Redesigning a minibinder for a ribonuclease P protein

The target is the ribonuclease P protein component from Chloroflexota.

Target sequence: MKRKYRLSEKEQFQRVRREGRSWSNRLAVLCAQRNDLGHNRYGFAVSRRIGKAVVRNRVKRLLREAIRLRHDTIKPGWDLVFIARGPIRTATFQMVDDAVVELLQRASLLYKNEDTRTDTD

Starting binder sequence: QEEEKEYSFFVDVLHANFIQFAKNLIKQGSDDPEFAEEALKLAKEIEEAKDDPEKMKELRKELVKFLEKFGFEFEIIQ

The two are predicted to dock like this:
């Protein structure tokens, strides 16, 4: 009798959009929230507990580079914050890039399959 | 080149996600248990204050203090 009166698809959609989303892996946490700006905003949070300033600056640069490599494949209209976790201190770029891609994929923020976007020089 | 309003943007995103953020810290075994425990406490206060706008304003300030206490540096890219 009440099976047809569960939360509507509209209510489920609104809940997902309002509550934001968070995903985590070994290297980082991604927090994402819809915005109405027509473009994305990206930020990083890195604790002093990760390491010395040189290490922290390298981590920020690696995260920035990973995002730039796929910015055309990240769905627009999102505010994205990456929060570095301790193990990122010794990560290579490949490891950071893989971690960023994984988080974005789990968040459904990449266009499907990462089809080659034409990023011609 | 303005790093304007990084507080507002960062706080808004983290505030909206803070309950899940704290749960992820606990589930994955944070390498900083004090950070994870205080994050969980703050997340519970945020959850309980969903219908209290004045308390939510206070909790946004507490979130900023929490991040400063644990030494987080925030940076924005274009």
């Amino acid at each position: 009798m009440k099976r047809k009166y569960r939360l509507s698809e509209k209510e489920q959609f609104q809940r997902v959009r309002r509550e934001g989303r968070s995903w985590s892996n070994r290297l980082a946490v991604l927090c994402a929230q819809r915005n109405d700006l027509g473009h994305n905003r990206y930020g990083f949070a890195v604790s002093r507990r990760i390491g010395k300033a040189v290490v922290r600056n390298r981590v920020k640069r690696l995260l920035r580079e990973a995002i730039r490599l796929r910015h055309d494949t990240i769905k627009p209209g999102w505010d994205l914050v990456f929060i570095a976790r301790g193990p990122i201190r010794t990560a290579t770029f490949q490891m950071v890039d893989d971690a960023v891609v994984e988080l974005l994929q789990r968040a459904s923020l990449l266009y499907k399959n990462e089809d080659t976007r034409t990023d011609t020089d | 080149q303005e790093e304007e309003k990084e507080y507002s943007f960062f706080v808004d995103v983290l505030h909206a996600n803070f309950i899940q953020f704290a749960k992820n810290l606990i589930k994955q075994g944070s390498d900083d248990p004090e950070f994870a425990e205080e994050a969980l406490k703050l997340a519970k206060e945020i959850e309980e204050a969903k219908d209290d706008p004045e308390k939510m304003k206070e909790l946004r300030k507490e979130l900023v203090k929490f991040l400063e206490k644990f030494g987080f540096e925030f940076e924005i890219i274009q």

All structures and outcomes here are computed predictions, untested by experiment.

1. The binder substitutions N17D and G71D are predicted to weaken binding, so the starting design remains the reference, the best design so far. In the binder's first helix, N17 hydrogen-bonds to the backbone of target R21, S22 and A32. Aspartate, lacking the amide's hydrogen-bond donor, loses these bonds and the contact with target C31. In a binder loop, D71 gains a salt bridge to target R48, but the pair still comes out behind.

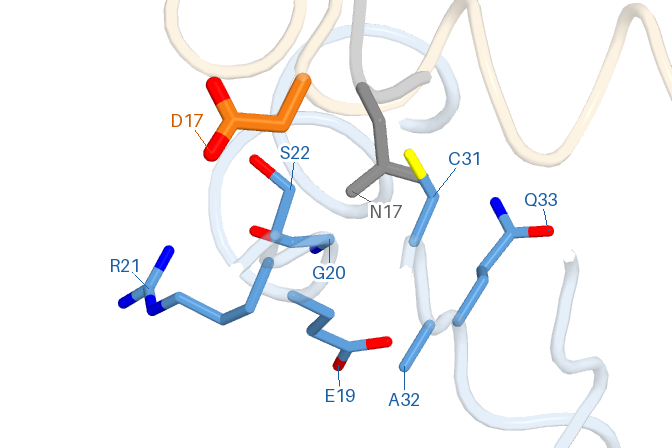
N17D near target G20, R21, S22, C31 and A32, with the old side chain gray, the new one orange and target residues blue. The close-ups each come from a single predicted structure, whose polar contacts are dashed; the text counts only contacts that most of the models share.

2. With F9I and Q20R, both in the first helix, predicted affinity decreases and the reference stays. Isoleucine keeps the phenylalanine's contacts with target R41 and D79 but no longer reaches Y42. Binder R20 still lies against target S22 and adds a hydrogen bond to the backbone of G20. Either reduced packing or the longer, charged side chain could be responsible.

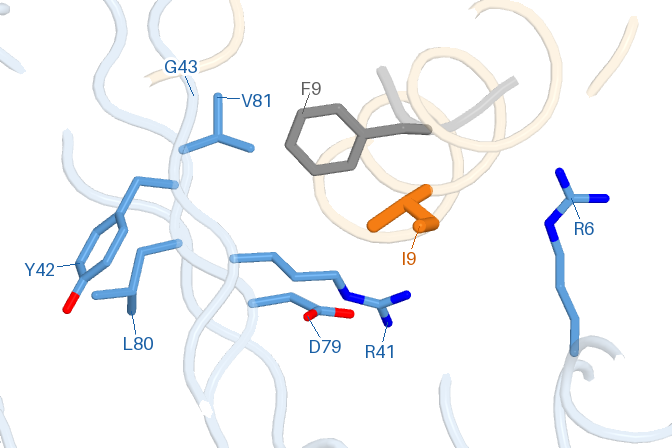
F9I beside target R41, Y42 and D79.

3. The combination of N17S and I77M is predicted to strengthen binding and becomes the reference. Serine fits against target G20, R21 and C31 without asparagine's hydrogen bonds, while binder A16 gains a backbone hydrogen bond to target G20. On the binder's strand, M77 keeps the contacts with target Y42, F44, R64 and I67 and extends to R68. A smaller residue may let the helix settle, or flexible methionine may fit better; the two effects cannot be separated.

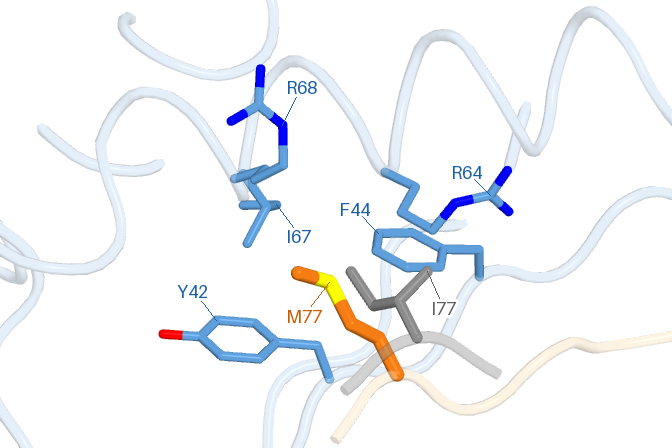
I77M among target Y42, F44, R64, I67 and R68.

4. F74Y and M77F leave predicted binding about the same and are not kept. Both strand positions retain their partners: target A45 for residue 74, and the patch around target Y42, F44 and I67 for residue 77. The added hydroxyl and aromatic ring appear to be accommodated without finding anything new to touch.

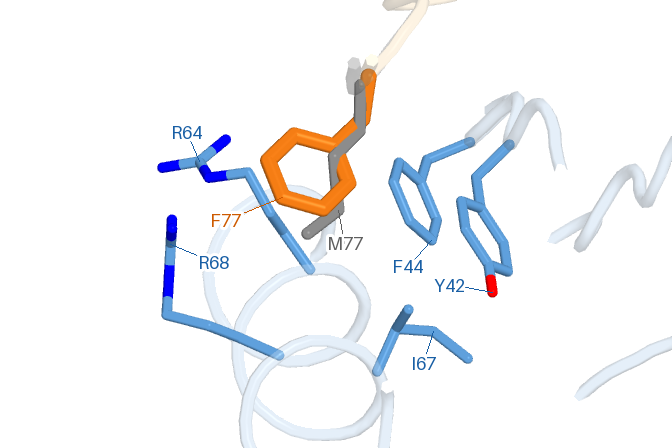
M77F with target Y42, F44, R64, I67 and R68.

5. The candidate carrying E4Q and E73P is strongly disfavored by the calculation and is dropped. Binder position 4 has no stable target contact in either form. On the strand, E73 forms salt bridges with target R56 and K60, and proline loses both, although a backbone hydrogen bond to target V46 survives. Lost charge pairing is the likeliest cause, perhaps compounded by proline's constraint on the strand.

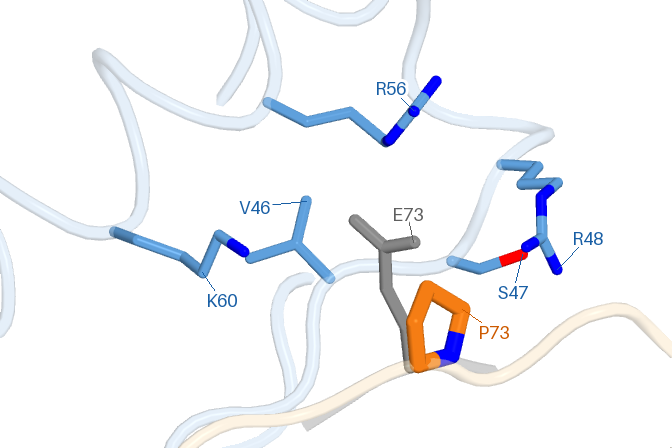
E73P near target V46, R48, R56 and K60.

6. Predicted binding is greatly reduced by F10T and L14K, and neither is retained. In the reference's first helix, F10 rests on target A45 and V81, while L14 grazes target C31 and I83. The candidate cannot be placed reliably on the target, so its contacts are unknown. Turning a small polar residue and a charge toward this nonpolar surface plausibly disrupts the fit.

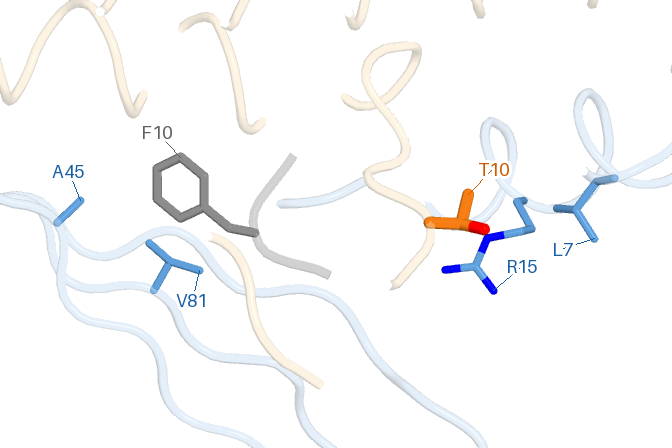
F10T, with the variant laid onto the earlier design's pose, near target A45 and V81.

7. P53I and F70N, in the binder's third helix, make little difference to predicted affinity, so the reference stands. Residue 53 trades a glancing contact with target F13 for packing against target E9. Residue 70 keeps its backbone hydrogen bond to target S47 and now hydrogen-bonds to target R49 instead of lying against it. One kind of contact may be compensating for another.

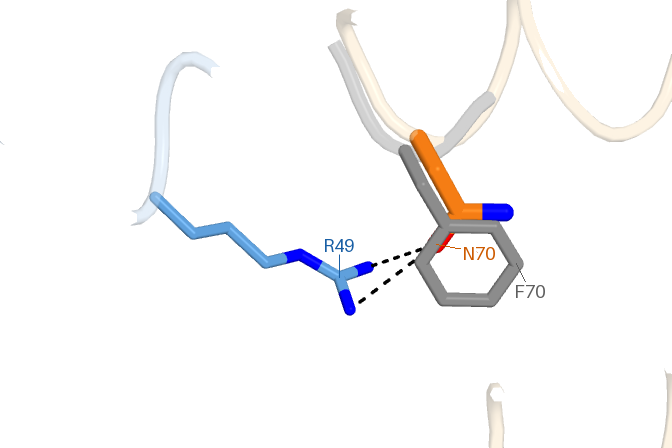
F70N next to target R49.

8. Predicted affinity decreases sharply with D32E and R60A, which are discarded. The binder's loop residue 32 keeps its salt bridge to target R49, and position 60, in the third helix, has no lasting target contact before or after. Elsewhere, binder A16 loses its bond to target G20, and binder F70 its packing against target R49. Contacts at the substituted positions do not explain so large a decline.

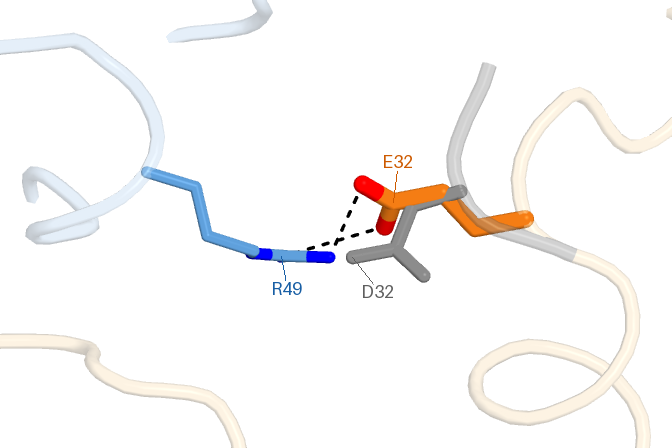
D32E alongside target R49.

9. For F9V with N24D, predicted binding is essentially unchanged, and the reference holds. Valine gives up target Y42, but neighboring binder F10 picks up target R41, Y42 and L80, possibly making up the loss. Farther along the helix, D24 hydrogen-bonds to target S24 in place of the S22 backbone. Tolerance of valine here casts some suspicion on Q20R in candidate 2.

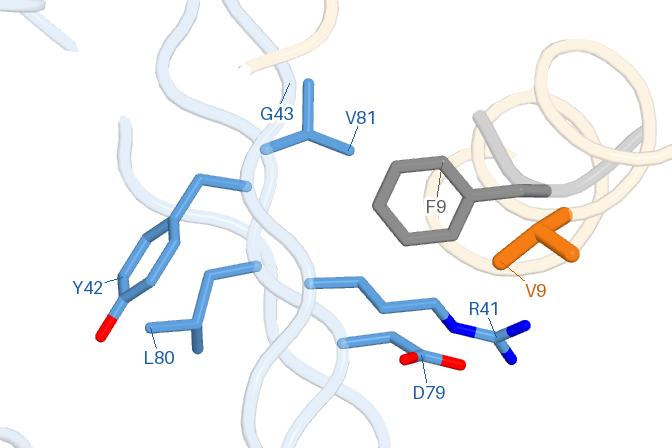
F9V near target R41, Y42, D79 and L80.

10. The calculation rates N24L plus M77G about level with the reference, which is retained. Leucine replaces a hydrogen bond with packing across target S22, W23 and S24. Glycine loses all of methionine's side-chain contacts but preserves the backbone hydrogen bond to target Y42. Either the side chain at 77 matters less than its many contacts suggest, or gains elsewhere offset its removal.

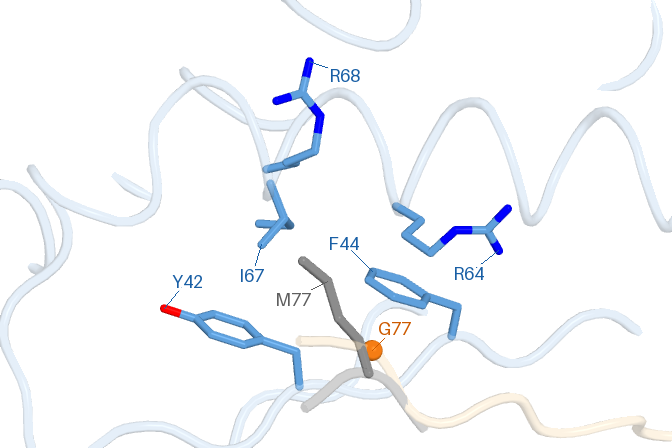
M77G beside target Y42, F44, R64, I67 and R68.

11. Together, F9A and Q20L are predicted to weaken binding greatly and are set aside. Alanine only brushes target R41, losing Y42 and D79. Leucine cannot reproduce glutamine's hydrogen bond to the target S22 backbone and lies against target G20 instead. The binder shifts, and its V13 loses target C31, A32 and Q33. Loosening two points along one helix may unseat the stretch between them.

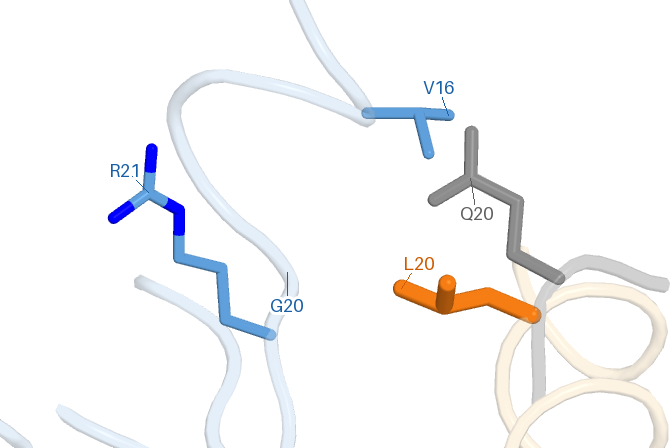
Q20L, with the old binder laid onto the new pose, near target V16, G20 and R21.

12. K50R and G71D give roughly the same predicted affinity and are not carried forward. Binder loop position 50 has no steady partner on the target either way. D71 again adds a salt bridge to target R48 while keeping the backbone bond, with no evident benefit. Its tolerance here suggests that N17D is the liability in candidate 1, although the reference has since changed.

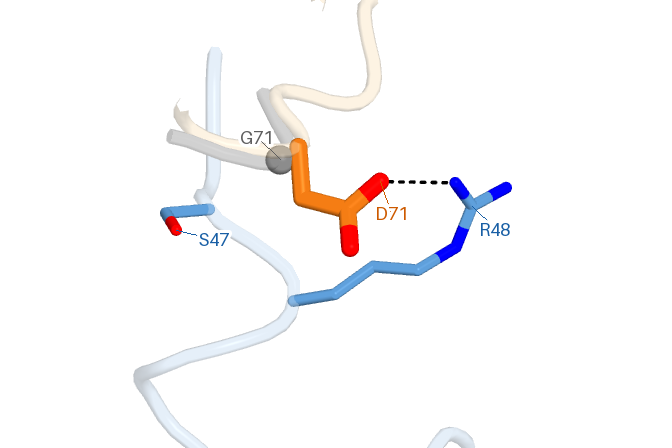
G71D with target S47 and R48.

13. With E4R and F10I, predicted affinity increases, and this candidate becomes the reference. I10 keeps target V81 and exchanges A45 for G43, while binder L14 now also reaches target V81. A compact hydrophobic residue may let the helix nestle against the target's strands. Binder R4 makes no stable contact, but the charge reversal could act indirectly, so isoleucine cannot take sole credit.

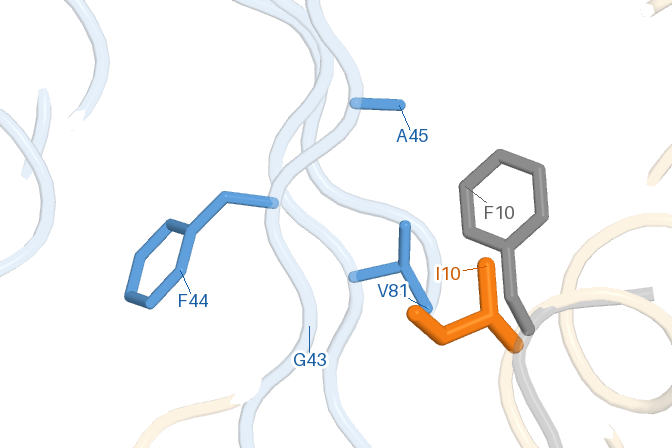
F10I near target G43, F44, A45 and V81.

14. The calculation strongly disfavors N24F with D32P, leaving the reference in place. F24 gives up the hydrogen bond to the target S22 backbone and contacts target W23, S24 and V29. Meanwhile binder F21 loses target V29, and binder Q28 loses its bond to the target S24 backbone, suggesting that the ring crowds its neighbors. P32 touches target R49 but cannot form the salt bridge, which may also contribute.

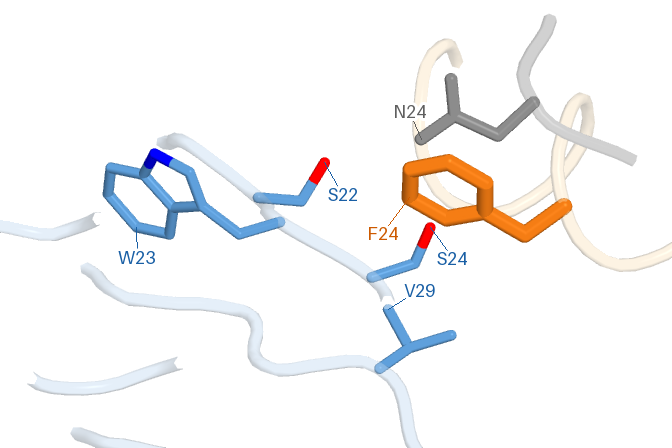
N24F, with the old binder laid onto the new pose, beside target S22, W23, S24 and V29.

15. Predicted binding holds about steady with K69R and E75I, and neither is adopted. Binder residue 69 loses only a marginal contact with target R49. On the strand, I75 forfeits the salt bridge to target R64 but keeps its backbone bond to target F44 and lies against F44, K60 and R64. Packing on the ring and the long basic side chains may replace the charge pair.

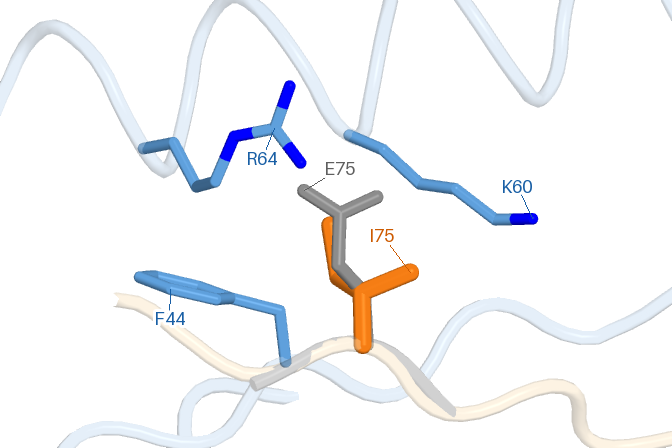
E75I among target F44, K60 and R64.

16. Pairing N24F with S30L reduces predicted binding, so the reference is kept. Binder loop residue 30 has no persistent target contact in either form. F24 spreads over target S22, W23, S24 and V29, while binder Q28 loses its hydrogen bonds and packing with target S24. Both candidates containing F24 disturb Q28, which points to the bulky ring as the problem.

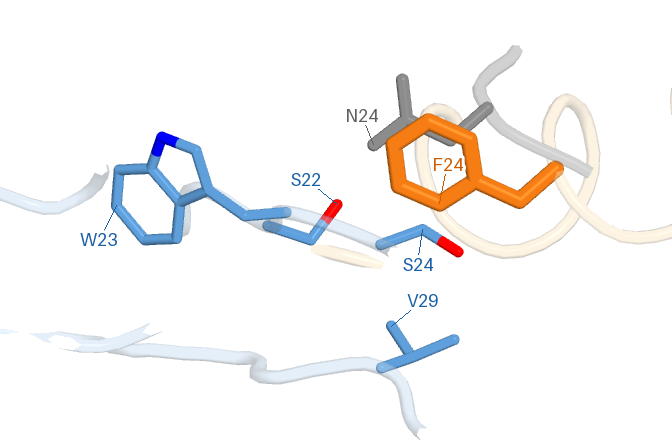
N24F against target S22, W23, S24 and V29.

17. F9M and D32P are, as a pair, neither favored nor disfavored by the calculation, and the reference stays. Methionine preserves the contacts with target R41, Y42 and D79, so an aromatic ring seems unnecessary. Target R49 loses its salt bridges to both binder D32 and E34 at no net cost. This further implicates N24F in candidate 14.

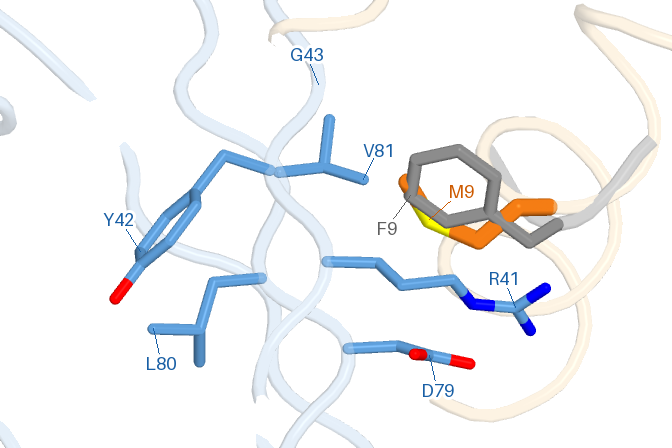
F9M next to target R41, Y42 and D79.

18. A16S and F70Y leave predicted affinity much as it is and are not kept. Serine's hydroxyl adds hydrogen bonds to target Q33 and the G20 backbone, while tyrosine repeats phenylalanine's contacts with target S47 and R49. Binder E34 loses its salt bridge to target R49. The new bonds may merely offset that loss, or the cost of shedding water.

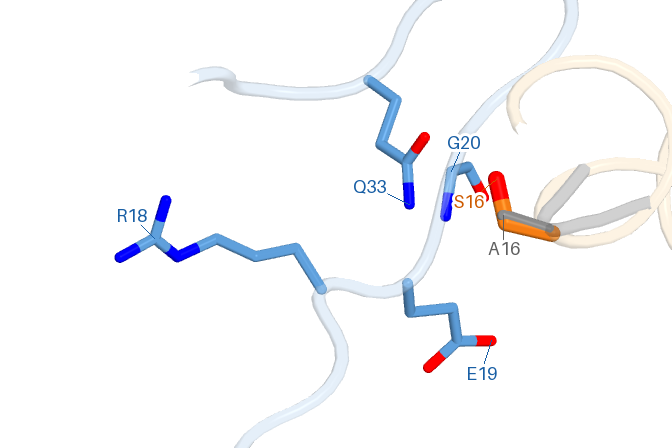
A16S near target R18, E19, G20 and Q33.

The best design overall is candidate 13, which carries E4R, F10I, N17S and I77M. Its predicted binding is greatly improved over the start, and its interface is modelled with confidence.

Final binder sequence: QEERKEYSFIVDVLHASFIQFAKNLIKQGSDDPEFAEEALKLAKEIEEAKDDPEKMKELRKELVKFLEKFGFEFEIMQ

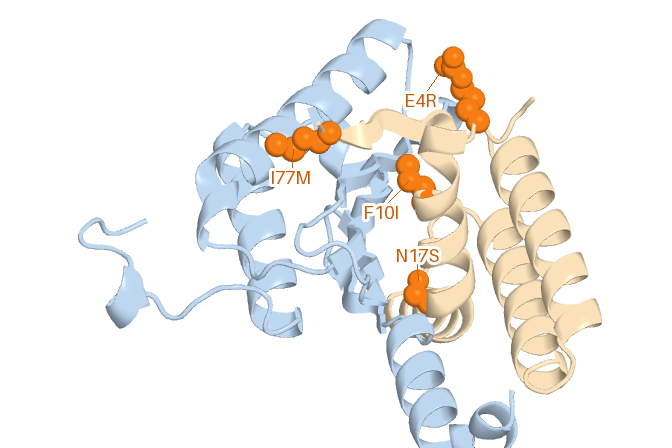
The final complex, with the target pale blue, the binder pale orange and side chains that differ from the start as orange spheres.

The predictions favor a binder that lays a helix across the target's strands and pairs a strand alongside them. On the helix, binder positions 10, 13, 14 and 21 present hydrophobic side chains to target V29, C31, V81 and I83. Position 9 accepts phenylalanine, methionine or valine in the combinations tried. The favored design has isoleucine at 10 and a small serine at 17, though each arrives with a second substitution. It also keeps glutamine at 20 and 28, facing target S22 and S24.

Binder residues 71, 73, 75 and 77 make backbone hydrogen bonds to target R48, V46, F44 and Y42, respectively, while binder F72 covers target A45 and I83. Glutamate at 73, paired with target R56 and K60, appears to be the charge most worth keeping. Salt bridges from binder positions 32, 71 and 75 seem optional, and position 77 tolerates very different side chains.

The predictions argue against polar or charged residues at binder positions 10 and 14 together, aspartate at 17, phenylalanine at 24 and proline at 73. They also disfavor shrinking residue 9 while replacing Q20, and combining D32E with R60A. Because every candidate changes two residues, blame on any single substitution remains an inference.